# Changing a minibinder against a DUF6922 domain-containing protein

The starting design is an 84-residue minibinder that lays its second helix against a bacterial DUF6922 domain-containing protein.

Target: MGNSEDKLKLNKQKVFRINWNFTEKVSIPGSFKDYLWEYKDFAPLEILIKRVLQYGNFEEIKEIFELYPDETFQIALKYPDIRRGVKFWIKKWKGSTI

Starting design: QSLKDLTLDEQREMMMNALNFIEEQIAKIKRTGKVENRDEIEGIAFLLETMISAGYLKTLFARILEALRERVRKAVAEIKKLLQ

Predicted structure:
Amino acid sequence: MGNSEDKLKLNKQKVFRINWNFTEKVSIPGSFKDYLWEYKDFAPLEILIKRVLQYGNFEEIKEIFELYPDETFQIALKYPDIRRGVKFWIKKWKGSTI
Amino acid sequence: QSLKDLTLDEQREMMMNALNFIEEQIAKIKRTGKVENRDEIEGIAFLLETMISAGYLKTLFARILEALRERVRKAVAEIKKLLQ
Repeated sequence: MGNSEDKLKLNKQKVFRINWNFTEKVSIPGSFKDYLWEYKDFAPLEILIKRVLQYGNFEEIKEIFELYPDETFQIALKYPDIRRGVKFWIKKWKGSTI
Repeated sequence: QSLKDLTLDEQREMMMNALNFIEEQIAKIKRTGKVENRDEIEGIAFLLETMISAGYLKTLFARILEALRERVRKAVAEIKKLLQ
């Protein structure tokens, strides 16, 4: 069926075709600069959030959610290559906000 | 709630509760062959990975801390294998 490597390859292919919704450039928080290696001081919000959800730990995904709760929720649901455990926390935290 | 805002006792309790949950899920999956609560399992495993990589509980006695971290690594590796 699919092992973990096959599933990851399929998710990467799907992500390649996803259009961005949040193209405004925002300041990159210092804690996230290593995840955004091709950018200097500003990055489009879409890729900032996507990279933090992709590579960040629990505290980092909490930080990006608090900065951009609605956008982080939308991006977490939109990209299939974001880990299920990360999506779990973003959905849980979104359900706790009004 | 940020993990860094927790006291050492709260961090220990959170790690122990999360670890006990994962170990119970491992035993349940082995017994039943079924995975329930997959999203929650993967969420708690992700939290545990952060806790052992970020060095939480650094001021706990070194031997106790390393034994706990090893239990977490083993449990996380096992549940990931069972969820493949």

Along that helix, binder I44, F46, L47 and T50 cover a largely hydrophobic patch around target F58, V86 and W89. Binder D39 and E42 form salt bridges with target R84, while the binder's N-terminal loop reaches target E59.

Every complex described here is a computed model, and every outcome is a prediction rather than a measurement. Each mutant is compared with the parent sequence, the best design so far, and changes always refer to binder residues.

## I44T

What happens with a small, polar threonine at position 44?

Prediction: I44T is a loss. Isoleucine rests against target W89, whereas threonine hardly reaches it, probably leaving the indole ring less covered.

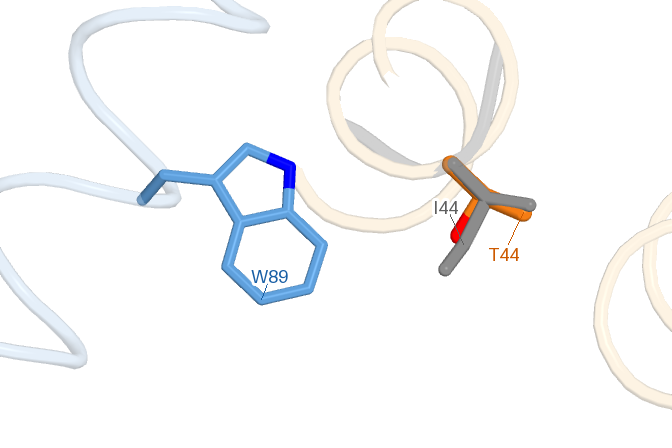
I44T beside target W89, with the old side chain gray, the new one orange and the target blue. Only one of the repeated predictions is pictured each time, with dashes for its possible hydrogen bonds; a bond that most other predictions lack is treated as absent in the text.

## F46L

Can leucine stand in for this aromatic ring?

Prediction: F46L brings a gain and enters the parent sequence. Leucine keeps contact with target N57, F58 and V86 but gives up I61 and R83. The smaller side chain may fit more easily in this background, though the contacts alone do not explain the gain.

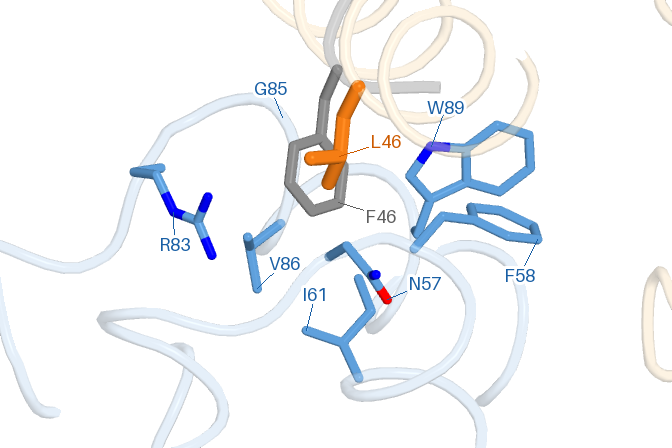
F46L among target N57, F58, I61, R83 and V86.

## L3V+L46F

How does a shorter loop side chain combine with phenylalanine at 46?

Prediction: L3V+L46F gives a loss. Valine keeps leucine's contacts with target F58 and E59, and phenylalanine again reaches target I61 and R83. Extra contacts do not guarantee better predicted binding, and either change could be responsible.

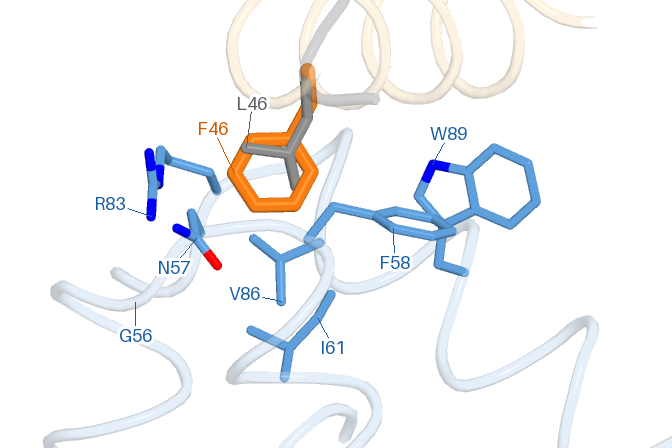
L46F among target N57, F58, I61, R83 and V86.

## L3I+E40D

What follows from two chemically conservative changes?

Prediction: A large loss follows L3I+E40D. In the parent sequence, binder L3 touches target F58 and E59, and binder E40 lies against target F88. The mutant cannot be placed reliably on the target, so its contacts offer no explanation.

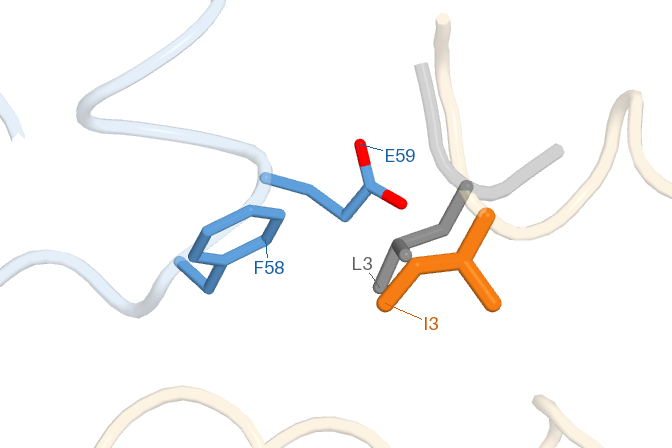
L3I near target F58 and E59.

## I44Y+A45V

What if two neighbors in helix 2 both grow?

Prediction: I44Y+A45V yields a gain, and both changes are carried forward. Tyrosine keeps isoleucine's contact with target W89 and adds F88, plausibly covering more aromatic surface. Position 45 makes no lasting target contact before or after, but may still contribute.

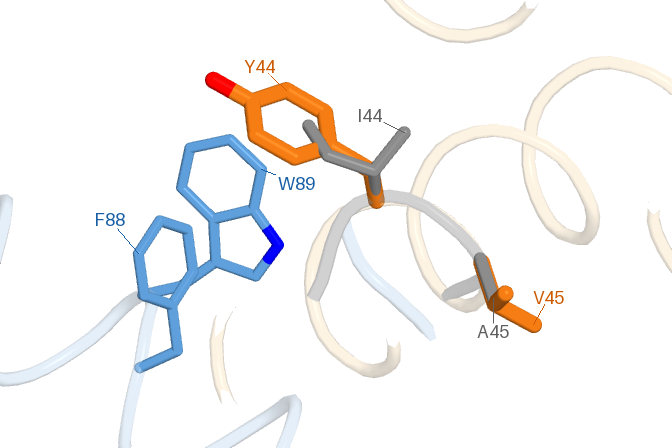
I44Y+A45V with target F88 and W89.

## L3N+L47F

How do asparagine and phenylalanine fare in place of two leucines?

Prediction: L3N+L47F is roughly neutral, so the parent sequence stays. Position 3 lets go of target F58 and E59, and position 47 keeps target F58 but loses W89. Binder M14 now touches target W89, perhaps compensating.

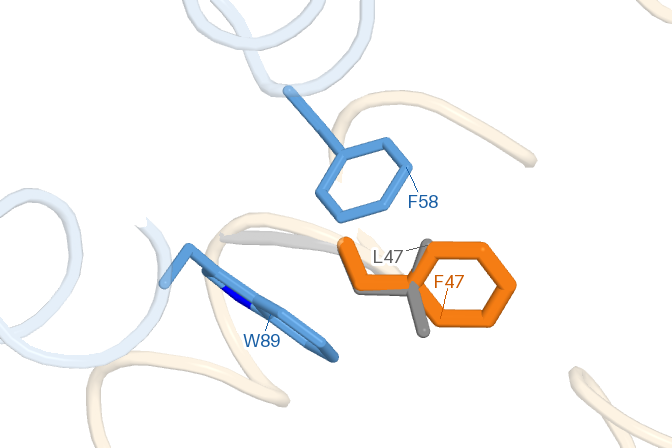
L47F with target F58 and W89.

## T7S

Does this loop threonine's methyl group matter?

Prediction: T7S makes little difference and is not kept. Neither residue has a persistent contact with the target.

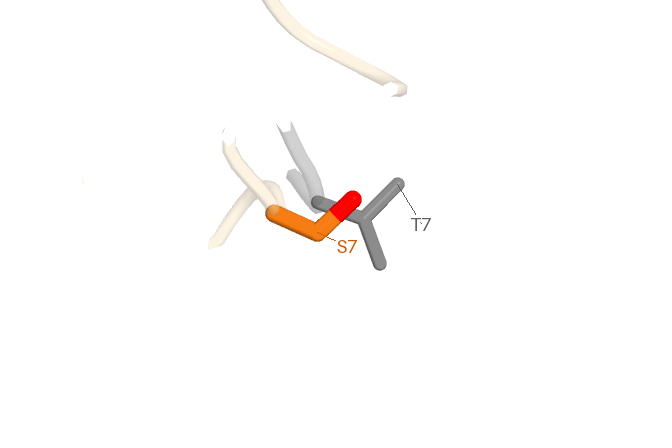
T7S, with no target residue near enough to show.

## D39E+L47E

What do two glutamates do on helix 2?

Prediction: The result of D39E+L47E is a loss. Position 39 switches its salt bridge from target R84 to K91. Binder E47 still lies against target F58 and W89, where a charge probably suits the rings less well than leucine, though neither change is tested alone.

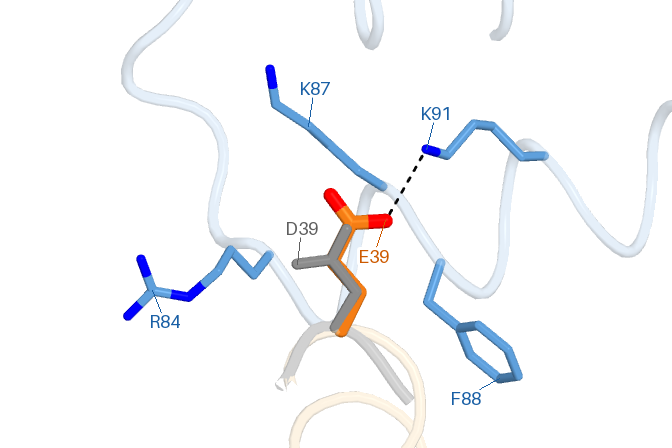
D39E near target R84, K87, F88 and K91.

## Y44I+L46F

What if positions 44 and 46 return to their starting residues?

Prediction: Y44I+L46F comes out about level and is not adopted. Position 44 loses target F88, position 46 regains target I61 and R83, and binder E42 forms a salt bridge with target R84. These shifts may offset each other. The mutant differs from the start only by A45V, which suggests that valine matters and that Y44 and L46 are not essential.

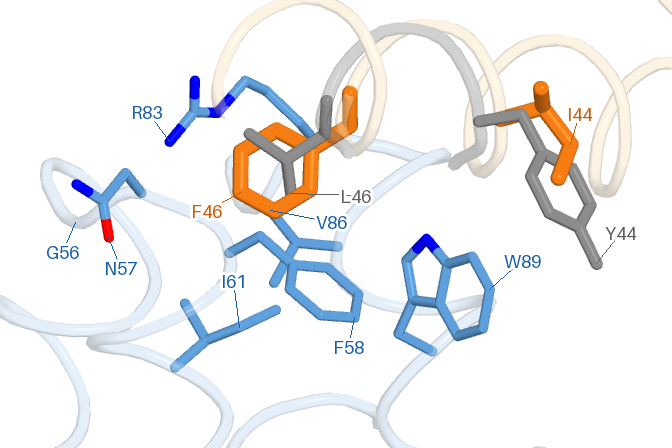
Y44I+L46F with target F58, I61, R83, V86 and W89.

## V45K+T50S

How does lysine at 45 pair with serine at 50?

Prediction: V45K+T50S produces a loss. Lysine, like valine, stays off the target. Serine preserves threonine's contacts, including the hydrogen bond to the target F58 backbone, but binder L46 slips away from target N57 and F58. Looser local packing may be the cost.

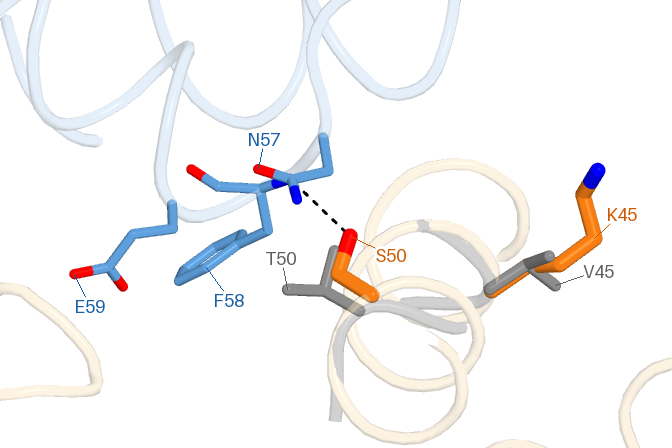
V45K+T50S with target N57, F58 and E59.

## L46V+L47T

Can smaller, beta-branched residues replace the central leucines?

Prediction: L46V+L47T causes a large loss. Valine keeps target F58 but trades N57 and V86 for G85. Threonine hydrogen-bonds to target W89 instead of packing against it, and binder Y44 loses target F88. Reduced hydrophobic coverage and lower helix propensity are both plausible causes.

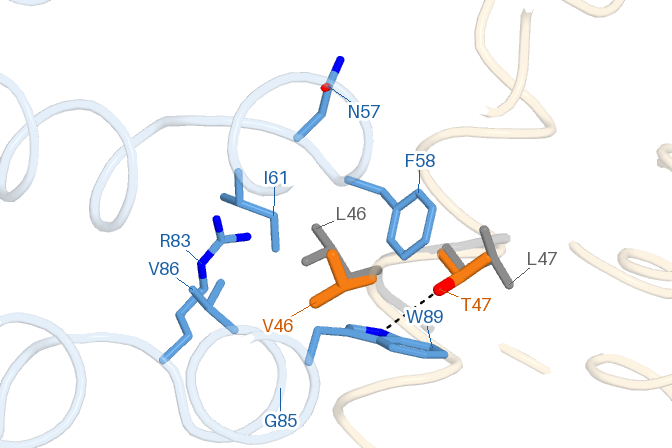
L46V+L47T among target N57, F58, G85, V86 and W89.

## E10A+T50G

What comes of trimming one side chain and removing another?

Prediction: E10A+T50G ends in a loss. Position 10 has no regular target contact either way. Glycine at 50 loses the hydrogen bond to target F58 and the contact with N57, and only grazes F58, making it the likelier cause.

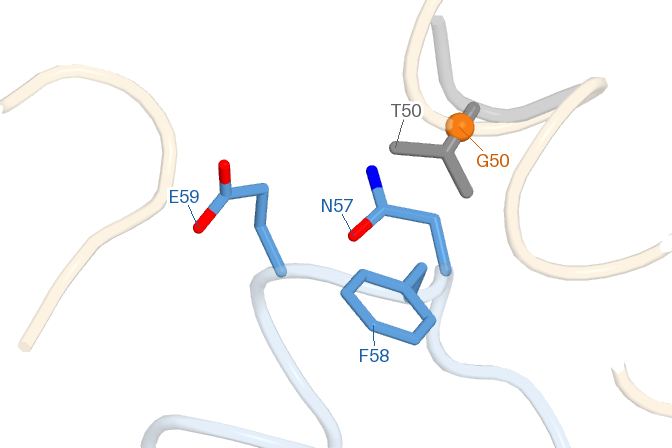
T50G near target N57, F58 and E59.

## L46P

How does proline behave at position 46?

Prediction: With L46P comes a large loss. Leucine sits against target N57, F58 and V86, while the mutant has no dependable modeled placement. Proline lacks the backbone amide hydrogen that a helix uses, so it probably distorts helix 2.

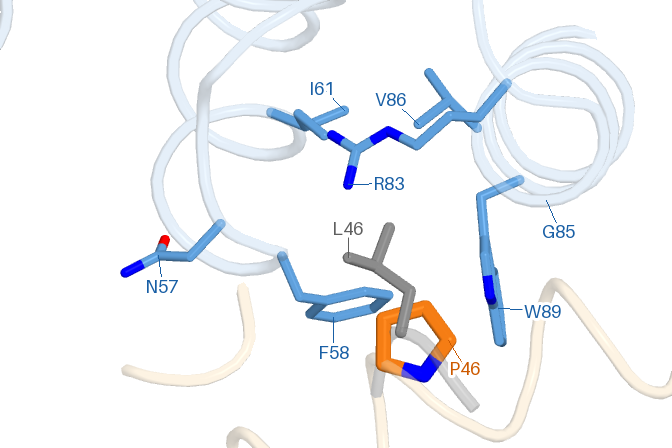
L46P with target N57, F58 and V86.

## R31K+T50S

What if serine at 50 accompanies a swap of basic residues?

Prediction: R31K+T50S registers a loss. Position 31 stays out of contact, and serine keeps the hydrogen bond to target F58 but loses N57. Both mutants containing T50S fall behind, suggesting that threonine's methyl group helps the packing.

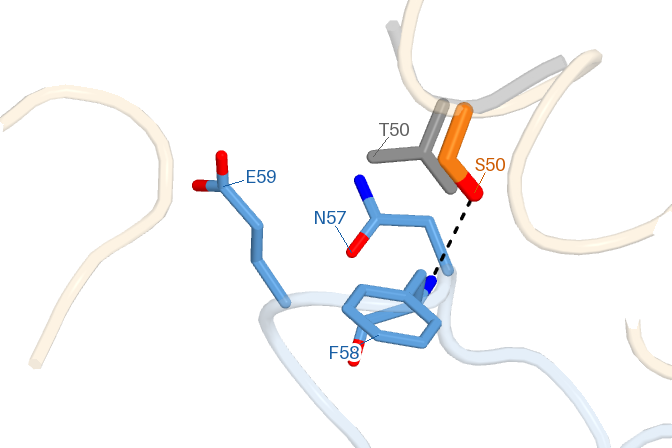
T50S beside target N57, F58 and E59.

## E24R+I64A

What do a charge reversal in helix 1 and a smaller residue in helix 3 do?

Prediction: E24R+I64A delivers a gain, and both changes join the parent sequence. Neither position touches the target consistently, before or after, so the contacts do not explain it.

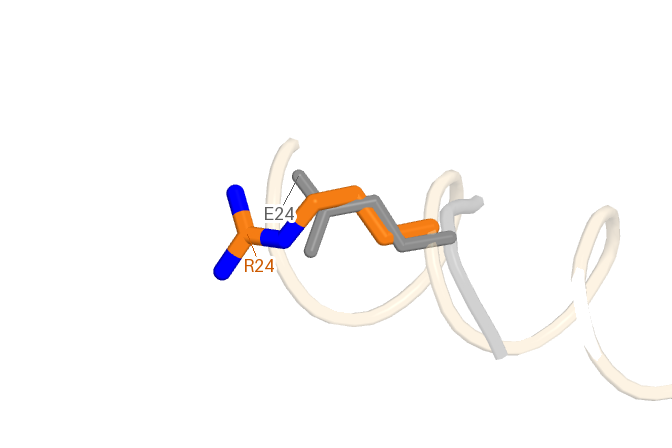
E24R, with no target residue close enough to draw.

## L47F

How does phenylalanine at 47 do on its own?

Prediction: L47F leaves binding essentially unchanged and is not retained. The ring keeps leucine's contact with target F58 but loses W89, while binder Q1 adds a backbone hydrogen bond to target K62. Either large hydrophobic residue seems acceptable here.

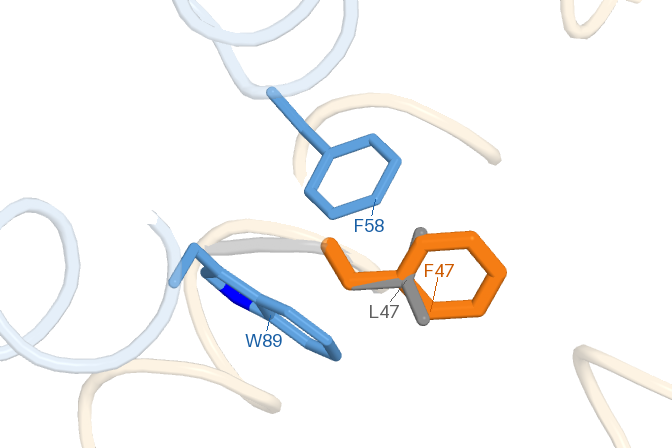
L47F beside target F58 and W89.

## M16E+F61D

What happens when two hydrophobic residues become acidic?

Prediction: M16E+F61D is a gain, and the pair is carried forward. Binder positions 16, in helix 1, and 61, in a loop, lack stable target contacts in either form. An effect on the binder's fold or charge is possible, but the contacts give no answer.

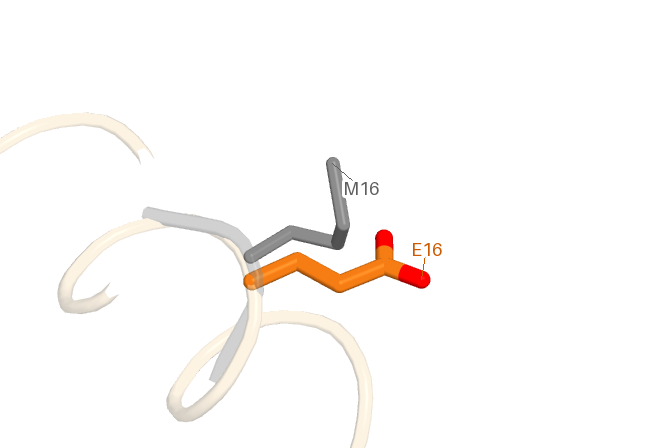
M16E, with no target residue within drawing range.

## M14K+R69Q

What if helix 1 acquires a positive charge and helix 3 sheds one?

Prediction: Little changes with M14K+R69Q, and the parent sequence stands. Neither position holds a target contact before or after. Binder Y56 picks up a hydrogen bond to target E59 without evident net benefit.

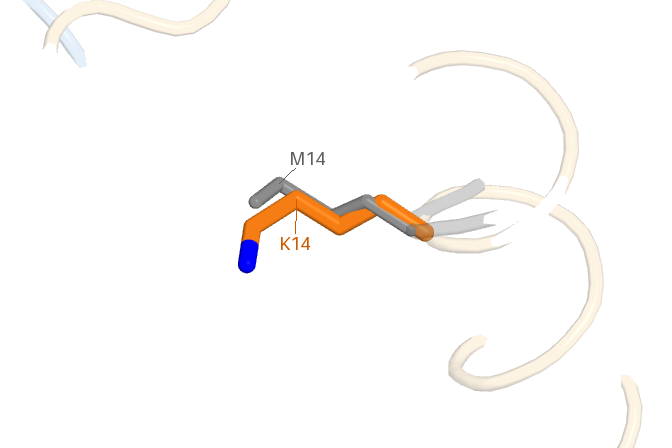
M14K, with no target residue near enough to appear.

## The final design

The best design combines M16E+E24R+I44Y+A45V+F46L+F61D+I64A. It shows a large predicted gain over the start, and its interface is modeled with confidence.

Final sequence: QSLKDLTLDEQREMMENALNFIERQIAKIKRTGKVENRDEIEGYVLLLETMISAGYLKTLDARALEALRERVRKAVAEIKKLLQ

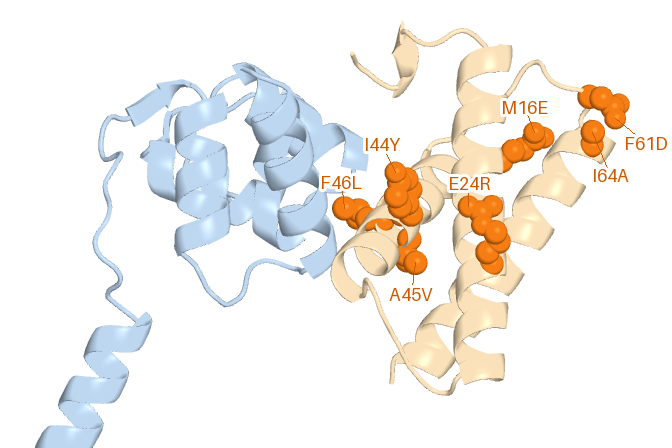
The final complex, with the target pale blue, the binder pale orange and side chains that differ from the start as orange spheres.

## What this target wants

The predictions favor an unbroken helix that presents sizable hydrophobic side chains to target F58, F88 and W89. On the binder, that means tyrosine or isoleucine at 44, leucine at 46 (or phenylalanine in some backgrounds), and leucine or phenylalanine at 47. Threonine is favored at 50, where it both packs and hydrogen-bonds to the target F58 backbone.

Around this core, the best model pairs binder D39 with target R84, binder E40 with target F88, and binder S2 and L3 with target E59. Positions without direct contacts also contribute predicted gains, although paired changes leave the individual credit uncertain.

The predictions argue against proline at 46 and threonine at 44. With less certainty, because the changes come in pairs, they also disfavor small or charged residues at 46 and 47, trimming T50, and the seemingly mild L3I+E40D.